# Reading an antibody interface, one change at a time

Target, a virion structural protein from an unclassified Caudoviricetes phage: MSWILATIVSTGAIGELPVVKEEEVSVSSIEVCRAIIDQHSSLYTRNNWNISYHRGDNSELHVINTNRTTKIIFVCKEKK

Starting antibody Fv: VH: DVQLQESGPSLVKPSQTLSLTCSVTGDSITSDGWSWIRKFPGNRLEYMGYVDTKGDTDYNPSLKSRISITRDTSKNQYYLDLNSVTTEDTATYYCANVFLDYWGQGTLVTVSA VL: DIVLTQSPATLSVTPGNSVSLSCRASQSVSSFLHWYQQKSHESPRLLIKYASIRVSGIPSRFRGRGRGTRFRLSINSVETEDFGMYFCQQDLFFPYTFGGGTKLEIK

Backbone model:
């Protein structure tokens, strides 16, 4: 069973069209993917970003900086 | 399992403040972000805003300064206050997590003189 | 705001037949497009997340596809419990927005 960590970065001033960049990285398991997302959650918490973390069927983390110009989404997806 | 339940008045007069409570069970409200969504007559859904894991909020600009979302972590509840309501605020109000995979049952609020 | 346009507004179908529902975004939402079902007197139910990932417990007859601005939900061999409203929703850009819905009804 193989998995993908998808990362989406949205950057732009509030009310303007954002620039969106996407990256996918293969990982060996959902557990590895979740561990990476947990590391990100810790990093962004230490850097005082707003976070929202969901552990359900797929781990998903949304982080937004304090002026809300950068949003990053980390999500685990099963590779087909 | 996470469960959400809305409570509050079903009838509110124009110009008053609509106040709703969402009670969350099965998880701490500090472990997720929490949203308010409403469904107007005619099946139009509107995302109203959320409170995140740090207690910070973001609101739909269509609601401007009329909306306030707050939480009480000791009661495991979060709240909607919508000021200066009109008949156009008549809708079914839902609480949900920010990912919108856990929803309350919804509560119909009618704004009528 | 990102506008999600769903078509058709109403879809009449005989159980056993297959249908396809459309959602078009006014600008790219990447794969951050989700599908909900809402039956009468019920809360919305998440069916498909991130365009194509079926939520646990959702029947395999539901399939999503798309990326960017164009998305589809297919229901193969519609069953009587499938009738109701279907909404698409994006959560890439705040405020998050919903489509106007497609009503799936018995023919």
């Amino acid at each position: 069973m193989s998995w993908i960590l998808a990362t989406i970065v949205s950057t732009g001033a509030i009310g303007e069209l954002p620039v969106v960049k996407e990256e996918e990285v293969s990982v060996s398991s959902i557990e590895v993917c979740r561990a990476i997302i947990d590391q990100h959650s810790s990093l962004y918490t230490r850097n005082n970003w707003n976070i929202s973390y969901h552990r359900g069927d797929n781990s998903e983390l949304h982080v937004i900086n304090t002026n809300r110009t950068t949003k990053i989404i980390f999500v685990c997806k099963e590779k087909k | 399992d996470v469960q959400l339940q809305e409570s509050g008045p079903s009838l509110v007069k124009p110009s008053q403040t609509l106040s709703l409570t969402c009670s969350v069970t099965g998880d701490s409200i500090t472990s997720d972000g929490w949203s308010w969504i409403r469904k107007f007559p005619g099946n139009r859904l509107e995302y109203m805003g959320y409170v995140d894991t740090k207690g910070d909020t973001d609101y739909n600009p269509s609601l401007k300064s009329r909306i306030s979302i707050t939480r009480d972590t000791s009661k495991n509840q979060y709240y909607l206050d919508l000021n200066s309501v009109t008949t156009e605020d008549t809708a079914t109000y839902y609480c949900a997590n920010v990912f919108l995979d856990y929803w309350g049952q919804g509560t119909l609020v009618t704004v009528s003189a | 705001d990102i506008v999600l346009t769903q078509s058709p507004a109403t879809l009449s179908v005989t159980p056993g037949n297959s249908v396809s529902l459309s959602c078009r975004a006014s600008q790219s939402v990447s794969s951050f497009l989700h599908w909900y079902q809402q039956k009468s007197h019920e809360s919305p139910r998440l069916l498909i997340k991130y365009a194509s990932i079926r939520v646990s417990g959702i029947p395999s007859r539901f399939r999503g596809r798309g990326r960017g601005t164009r998305f589809r939900l297919s229901i193969n061999s519609v069953e009587t419990e499938d009738f109701g409203m279907y909404f698409c929703q994006q959560d890439l850009f705040f405020p998050y927005t919903f489509g106007g819905g497609t009503k799936l009804e018995i023919k």

The site spans target strands bearing Glu22, Asn50, His54, Glu60, His62 and Lys71, plus neighboring loops. Antibody numbering runs sequentially along each chain. All structures are modeled, and all binding outcomes are predictions from those models rather than measurements. Each mutant is compared with the parent sequence, the best design so far, which is replaced only where stated.

## 1. Light-chain Phe93

Problem: In CDR-L3, Phe93 rests on target Pro18 and Val20. Does asparagine in its place compromise binding?

Solution: No, predicted binding is intact. Asparagine only grazes target Glu16 and Pro18, suggesting the ring is dispensable.

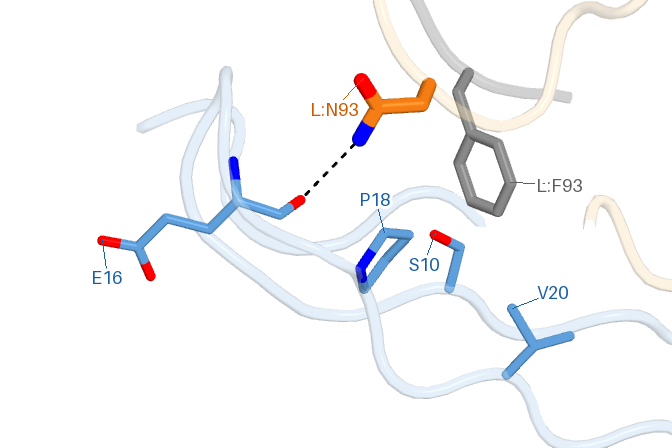
Asparagine (orange) in place of light-chain Phe93 (gray), near target Pro18 and Val20 (blue). These views use one predicted model apiece and draw its polar contacts as dashes; the text goes by what most predictions agree on, which may be fewer bonds.

## 2. Heavy-chain Lys54

Problem: In CDR-H2, Lys54 lies against target Trp49 and hydrogen-bonds to its backbone. Does alanine in its place improve binding?

Solution: No, predicted binding stays about the same. Alanine just brushes target Asn50, so the lysine's contacts probably contribute little.

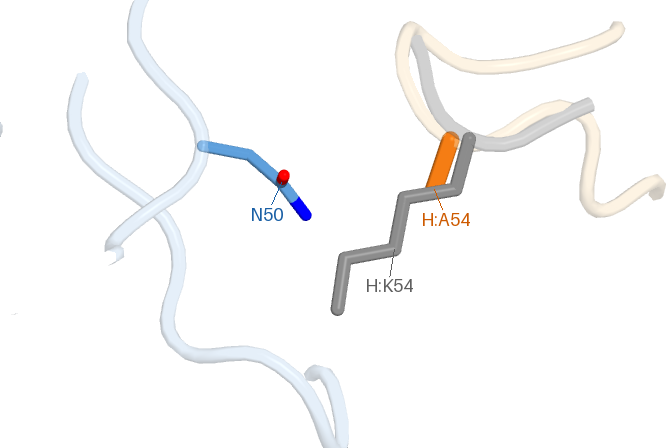
Alanine in place of heavy-chain Lys54, near target Asn50, with the parent superimposed on the new pose.

## 3. Heavy-chain Asp101

Problem: In CDR-H3, Asp101 hydrogen-bonds to target His54. A colleague thinks histidine in its place weakens binding. Is that true?

Solution: No, predicted binding is stronger, and this mutant becomes the parent sequence. Histidine sits against target His54. Ring contact may help, as may removing a negative charge near target Glu60.

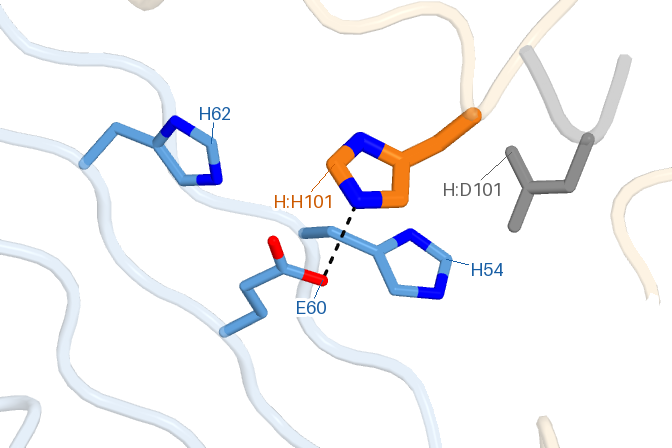
Histidine in place of heavy-chain Asp101, with target His54, Glu60 and His62.

## 4. Heavy-chain Lys54

Problem: Lys54 now touches target Asn48 and Asn50. Is asparagine in its place a gain, a loss or a wash?

Solution: A predicted wash. Asparagine hydrogen-bonds to target Asn50 and the Asn48 backbone, but such bonds may merely replace bonds to water.

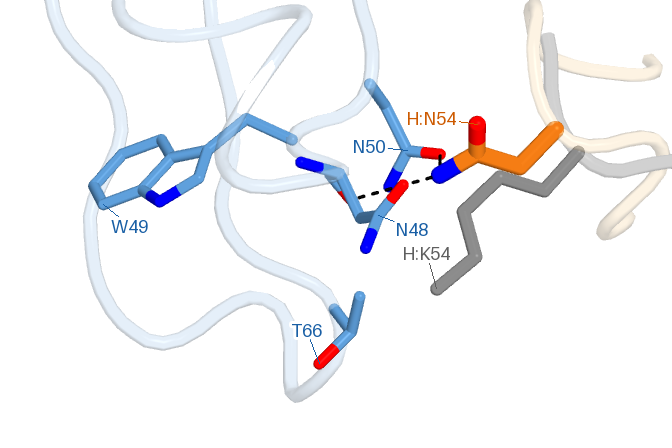
Asparagine in place of heavy-chain Lys54, with target Asn48 and Asn50.

## 5. Heavy-chain Asp58

Problem: In CDR-H2, Asp58 forms a salt bridge with target Arg68. How does tyrosine in its place stack up against the parent sequence?

Solution: Behind it in predicted binding. Tyrosine touches target Arg68 and hydrogen-bonds to Asn50, but heavy-chain Asp52 also loses its bridge to Arg68. Leaving that arginine unpaired is the likely cost.

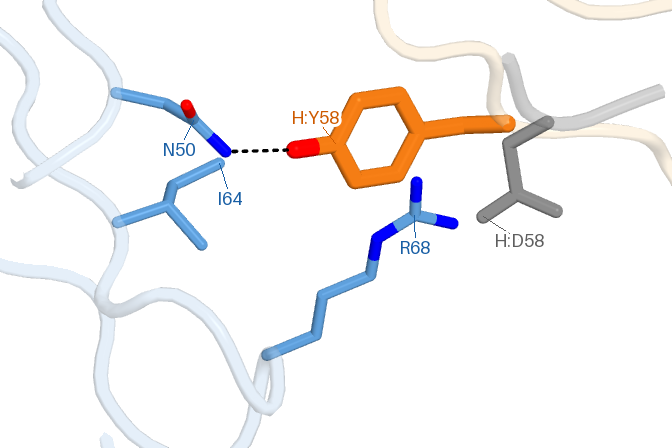
Tyrosine in place of heavy-chain Asp58, with target Asn50 and Arg68.

## 6. Heavy-chain Asp52

Problem: In CDR-H2, Asp52 hydrogen-bonds to target Asn50 and pairs with Arg68. Does tyrosine in its place compromise binding?

Solution: No, predicted binding holds. The ring lies against target Asn50 and Ile64, and heavy-chain Asp58 remains to pair with Arg68, which may make this acid expendable.

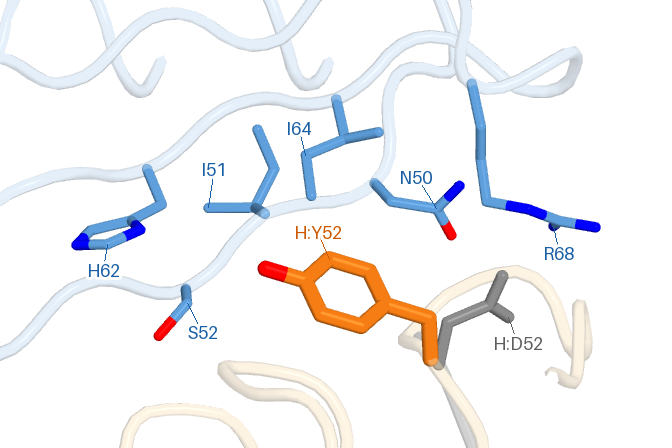
Tyrosine in place of heavy-chain Asp52, with target Asn50, Ile64 and Arg68.

## 7. Heavy-chain Phe99

Problem: In CDR-H3, Phe99 contacts target Ser52 and His62. Does tyrosine in its place improve binding?

Solution: Yes, predicted binding goes up, and this mutant becomes the parent sequence. The ring keeps the same partners, so its contacts do not explain the gain, though a hydroxyl may suit these polar surroundings.

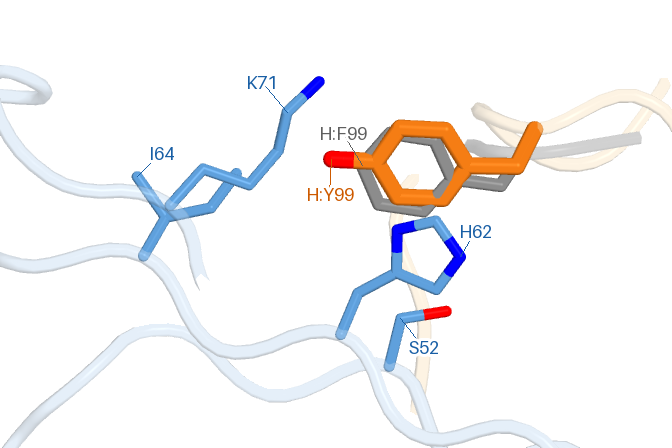
Tyrosine in place of heavy-chain Phe99, with target Ser52, His62 and Lys71.

## 8. Light-chain Lys49

Problem: Framework Lys49 forms a salt bridge with target Glu60. A colleague expects asparagine in its place to bind more poorly. Do you agree?

Solution: The prediction sides with the colleague. Asparagine hydrogen-bonds to target Glu60, but a neutral amide apparently cannot replace the charge pair.

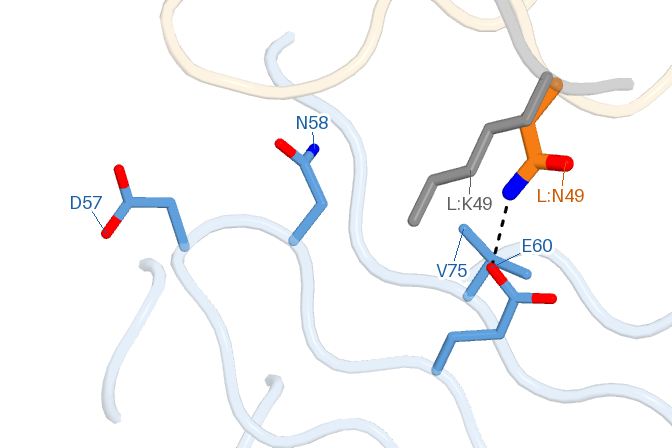
Asparagine in place of light-chain Lys49, with target Asn58 and Glu60.

## 9. Light-chain Ile53

Problem: In CDR-L2, Ile53 rests on target Val75 and Lys77. Tryptophan in its place: gain, loss or wash?

Solution: A predicted loss. Tryptophan touches the same residues, leaving the cause unclear; its bulk may fit poorly.

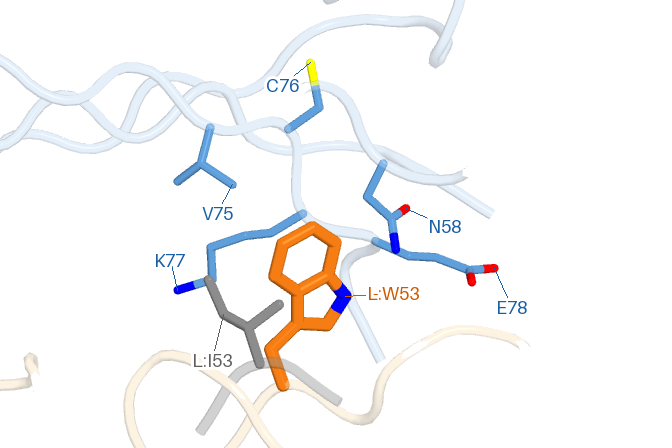
Tryptophan in place of light-chain Ile53, with target Val75 and Lys77.

## 10. Light-chain Phe93

Problem: Phe93 now lies against target Leu17 and Pro18. How does lysine in its place compare with the parent sequence?

Solution: Roughly level in predicted binding. Lysine keeps the Leu17 contact. As with asparagine, the target's loop seems not to need a ring.

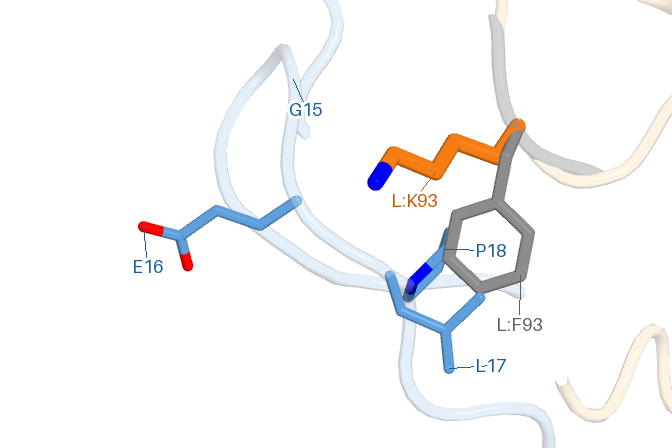
Lysine in place of light-chain Phe93, with target Leu17 and Pro18.

## 11. Light-chain Leu92

Problem: In CDR-L3, Leu92 contacts target Pro18. Does aspartate in its place compromise binding?

Solution: Yes, predicted binding suffers. Aspartate scarcely reaches target Pro18 or Lys71, probably giving up hydrophobic contact without earning a salt bridge.

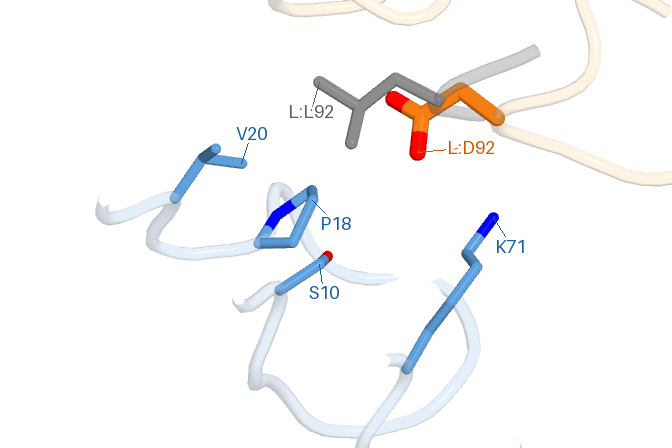
Aspartate in place of light-chain Leu92, with target Pro18, Val20 and Lys71.

## 12. Light-chain Tyr50

Problem: In CDR-L2, Tyr50 touches target Ile8, Glu60 and Ile73 and hydrogen-bonds to Glu60 and His62. Does tryptophan in its place improve binding?

Solution: No, it is predicted to bind worse. Tryptophan lies against target Glu60 and Val75 without those hydrogen bonds, suggesting the hydroxyl matters.

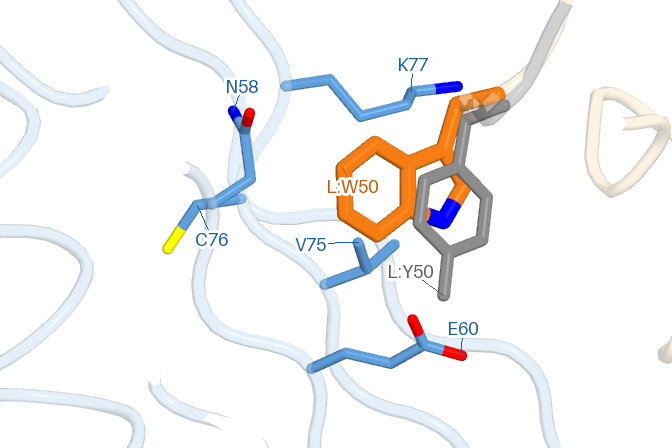
Tryptophan in place of light-chain Tyr50, near target Glu60 and Val75, with the parent superimposed on the new pose.

## 13. Heavy-chain Tyr102

Problem: In CDR-H3, Tyr102 leans on target His54. Would asparagine in its place weaken binding, as a colleague suspects?

Solution: No, predicted binding is comparable. Asparagine makes no lasting target contact, so the ring is probably peripheral.

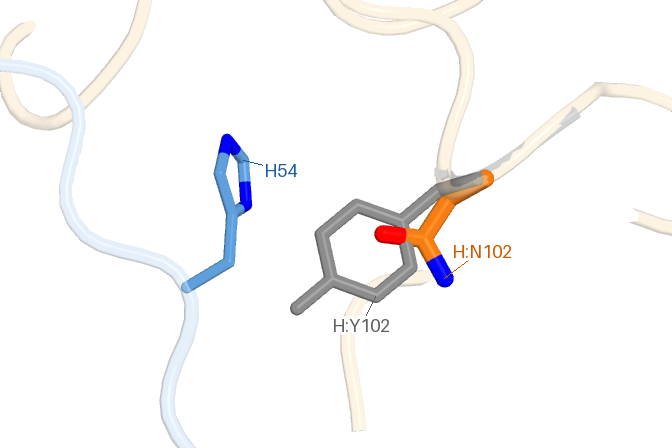
Asparagine in place of heavy-chain Tyr102, with target His54.

## 14. Heavy-chain Tyr99

Problem: Tyr99 sits against target Ser52 and His62. Glutamine in its place: gain, loss or wash?

Solution: A predicted loss. Glutamine hydrogen-bonds to target Ser52 and touches Glu60 and His62, yet polarity alone seems insufficient without a broad aromatic face.

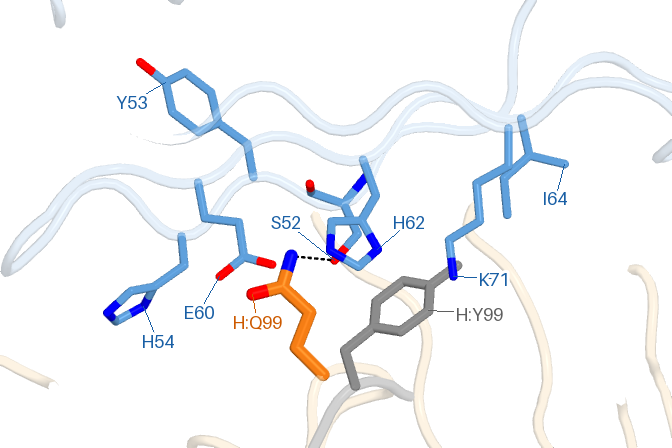
Glutamine in place of heavy-chain Tyr99, with target Ser52, Glu60 and His62.

## 15. Light-chain Lys49

Problem: Lys49 pairs with target Glu60. How does proline in its place stack up against the parent sequence?

Solution: Far behind in predicted binding, and the complex is too uncertain to read contacts from. Proline removes the charge, as asparagine does, and may also distort the framework strand.

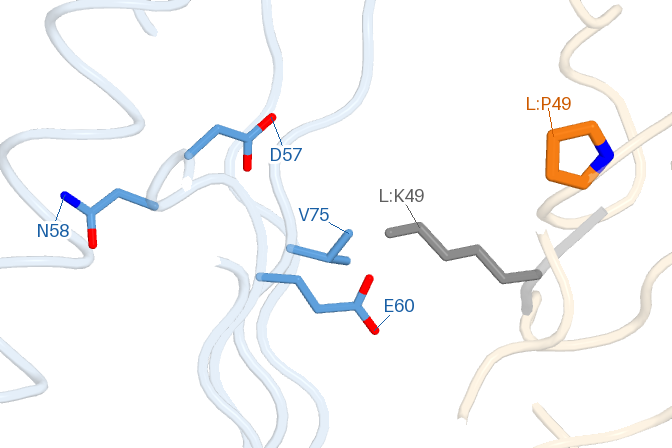
Proline in place of light-chain Lys49, with target Asn58 and Glu60.

## 16. Light-chain Phe32

Problem: In CDR-L1, Phe32 rests on target Ile8, Val20 and Ile73. Does alanine in its place compromise binding?

Solution: No, predicted binding is far stronger, and this mutant becomes the parent sequence. Alanine only skims target Ile8 and Ile73, but heavy-chain Tyr99 gains a hydrogen bond to target Lys71, and the light-chain Ser31 backbone gains one to target Glu22. Removing the ring may let its neighbors settle closer.

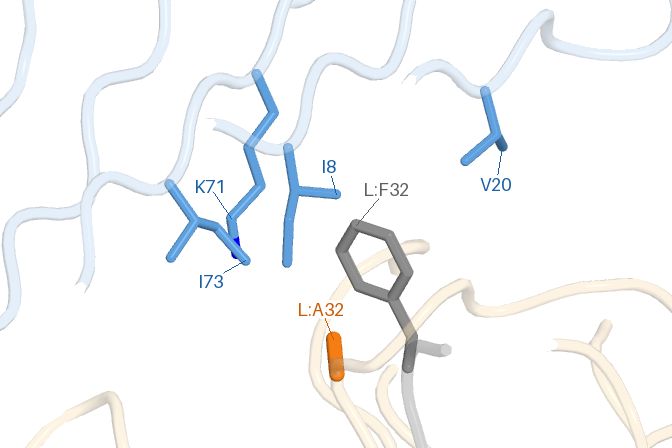
Alanine in place of light-chain Phe32, with target Ile8, Val20 and Ile73.

## What this target wants

The best design carries heavy-chain His101 and Tyr99 and light-chain Ala32. It is predicted to bind far better than the start, with a confidently modeled interface.

Final sequence: VH: DVQLQESGPSLVKPSQTLSLTCSVTGDSITSDGWSWIRKFPGNRLEYMGYVDTKGDTDYNPSLKSRISITRDTSKNQYYLDLNSVTTEDTATYYCANVYLHYWGQGTLVTVSA VL: DIVLTQSPATLSVTPGNSVSLSCRASQSVSSALHWYQQKSHESPRLLIKYASIRVSGIPSRFRGRGRGTRFRLSINSVETEDFGMYFCQQDLFFPYTFGGGTKLEIK

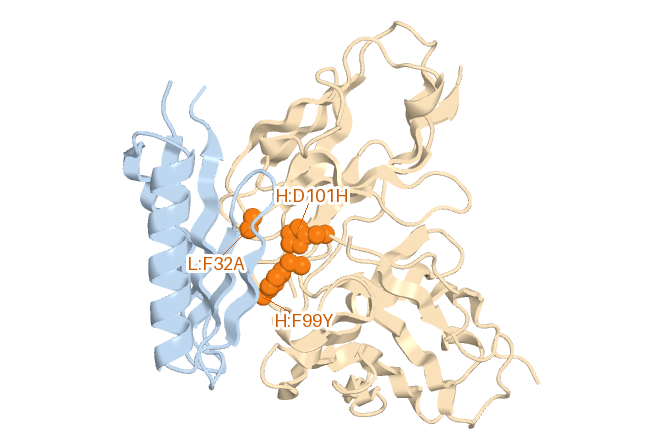
The final complex, with the target pale blue, the binder pale orange and the changed side chains as orange spheres.

On the heavy chain, the predictions favor tyrosine at 99 against target Ser52, His62 and Lys71, histidine at 101 beside His54 and Glu60, and an acid at 58 for Arg68. On the light chain, they favor lysine at 49 for target Glu60, tyrosine at 50 for Glu60 and His62, hydrophobic leucine at 92, compact isoleucine at 53 and small alanine at 32. Heavy-chain 52, 54 and 102 and light-chain 93 tolerate the changes tried.

The predictions argue against leaving target Glu60 or Arg68 without a charged partner, or trading the ring at heavy-chain 99 for an amide. On the light chain, they disfavor tryptophan at 50 or 53, a bulky ring at 32, an acid at 92 and especially proline at 49.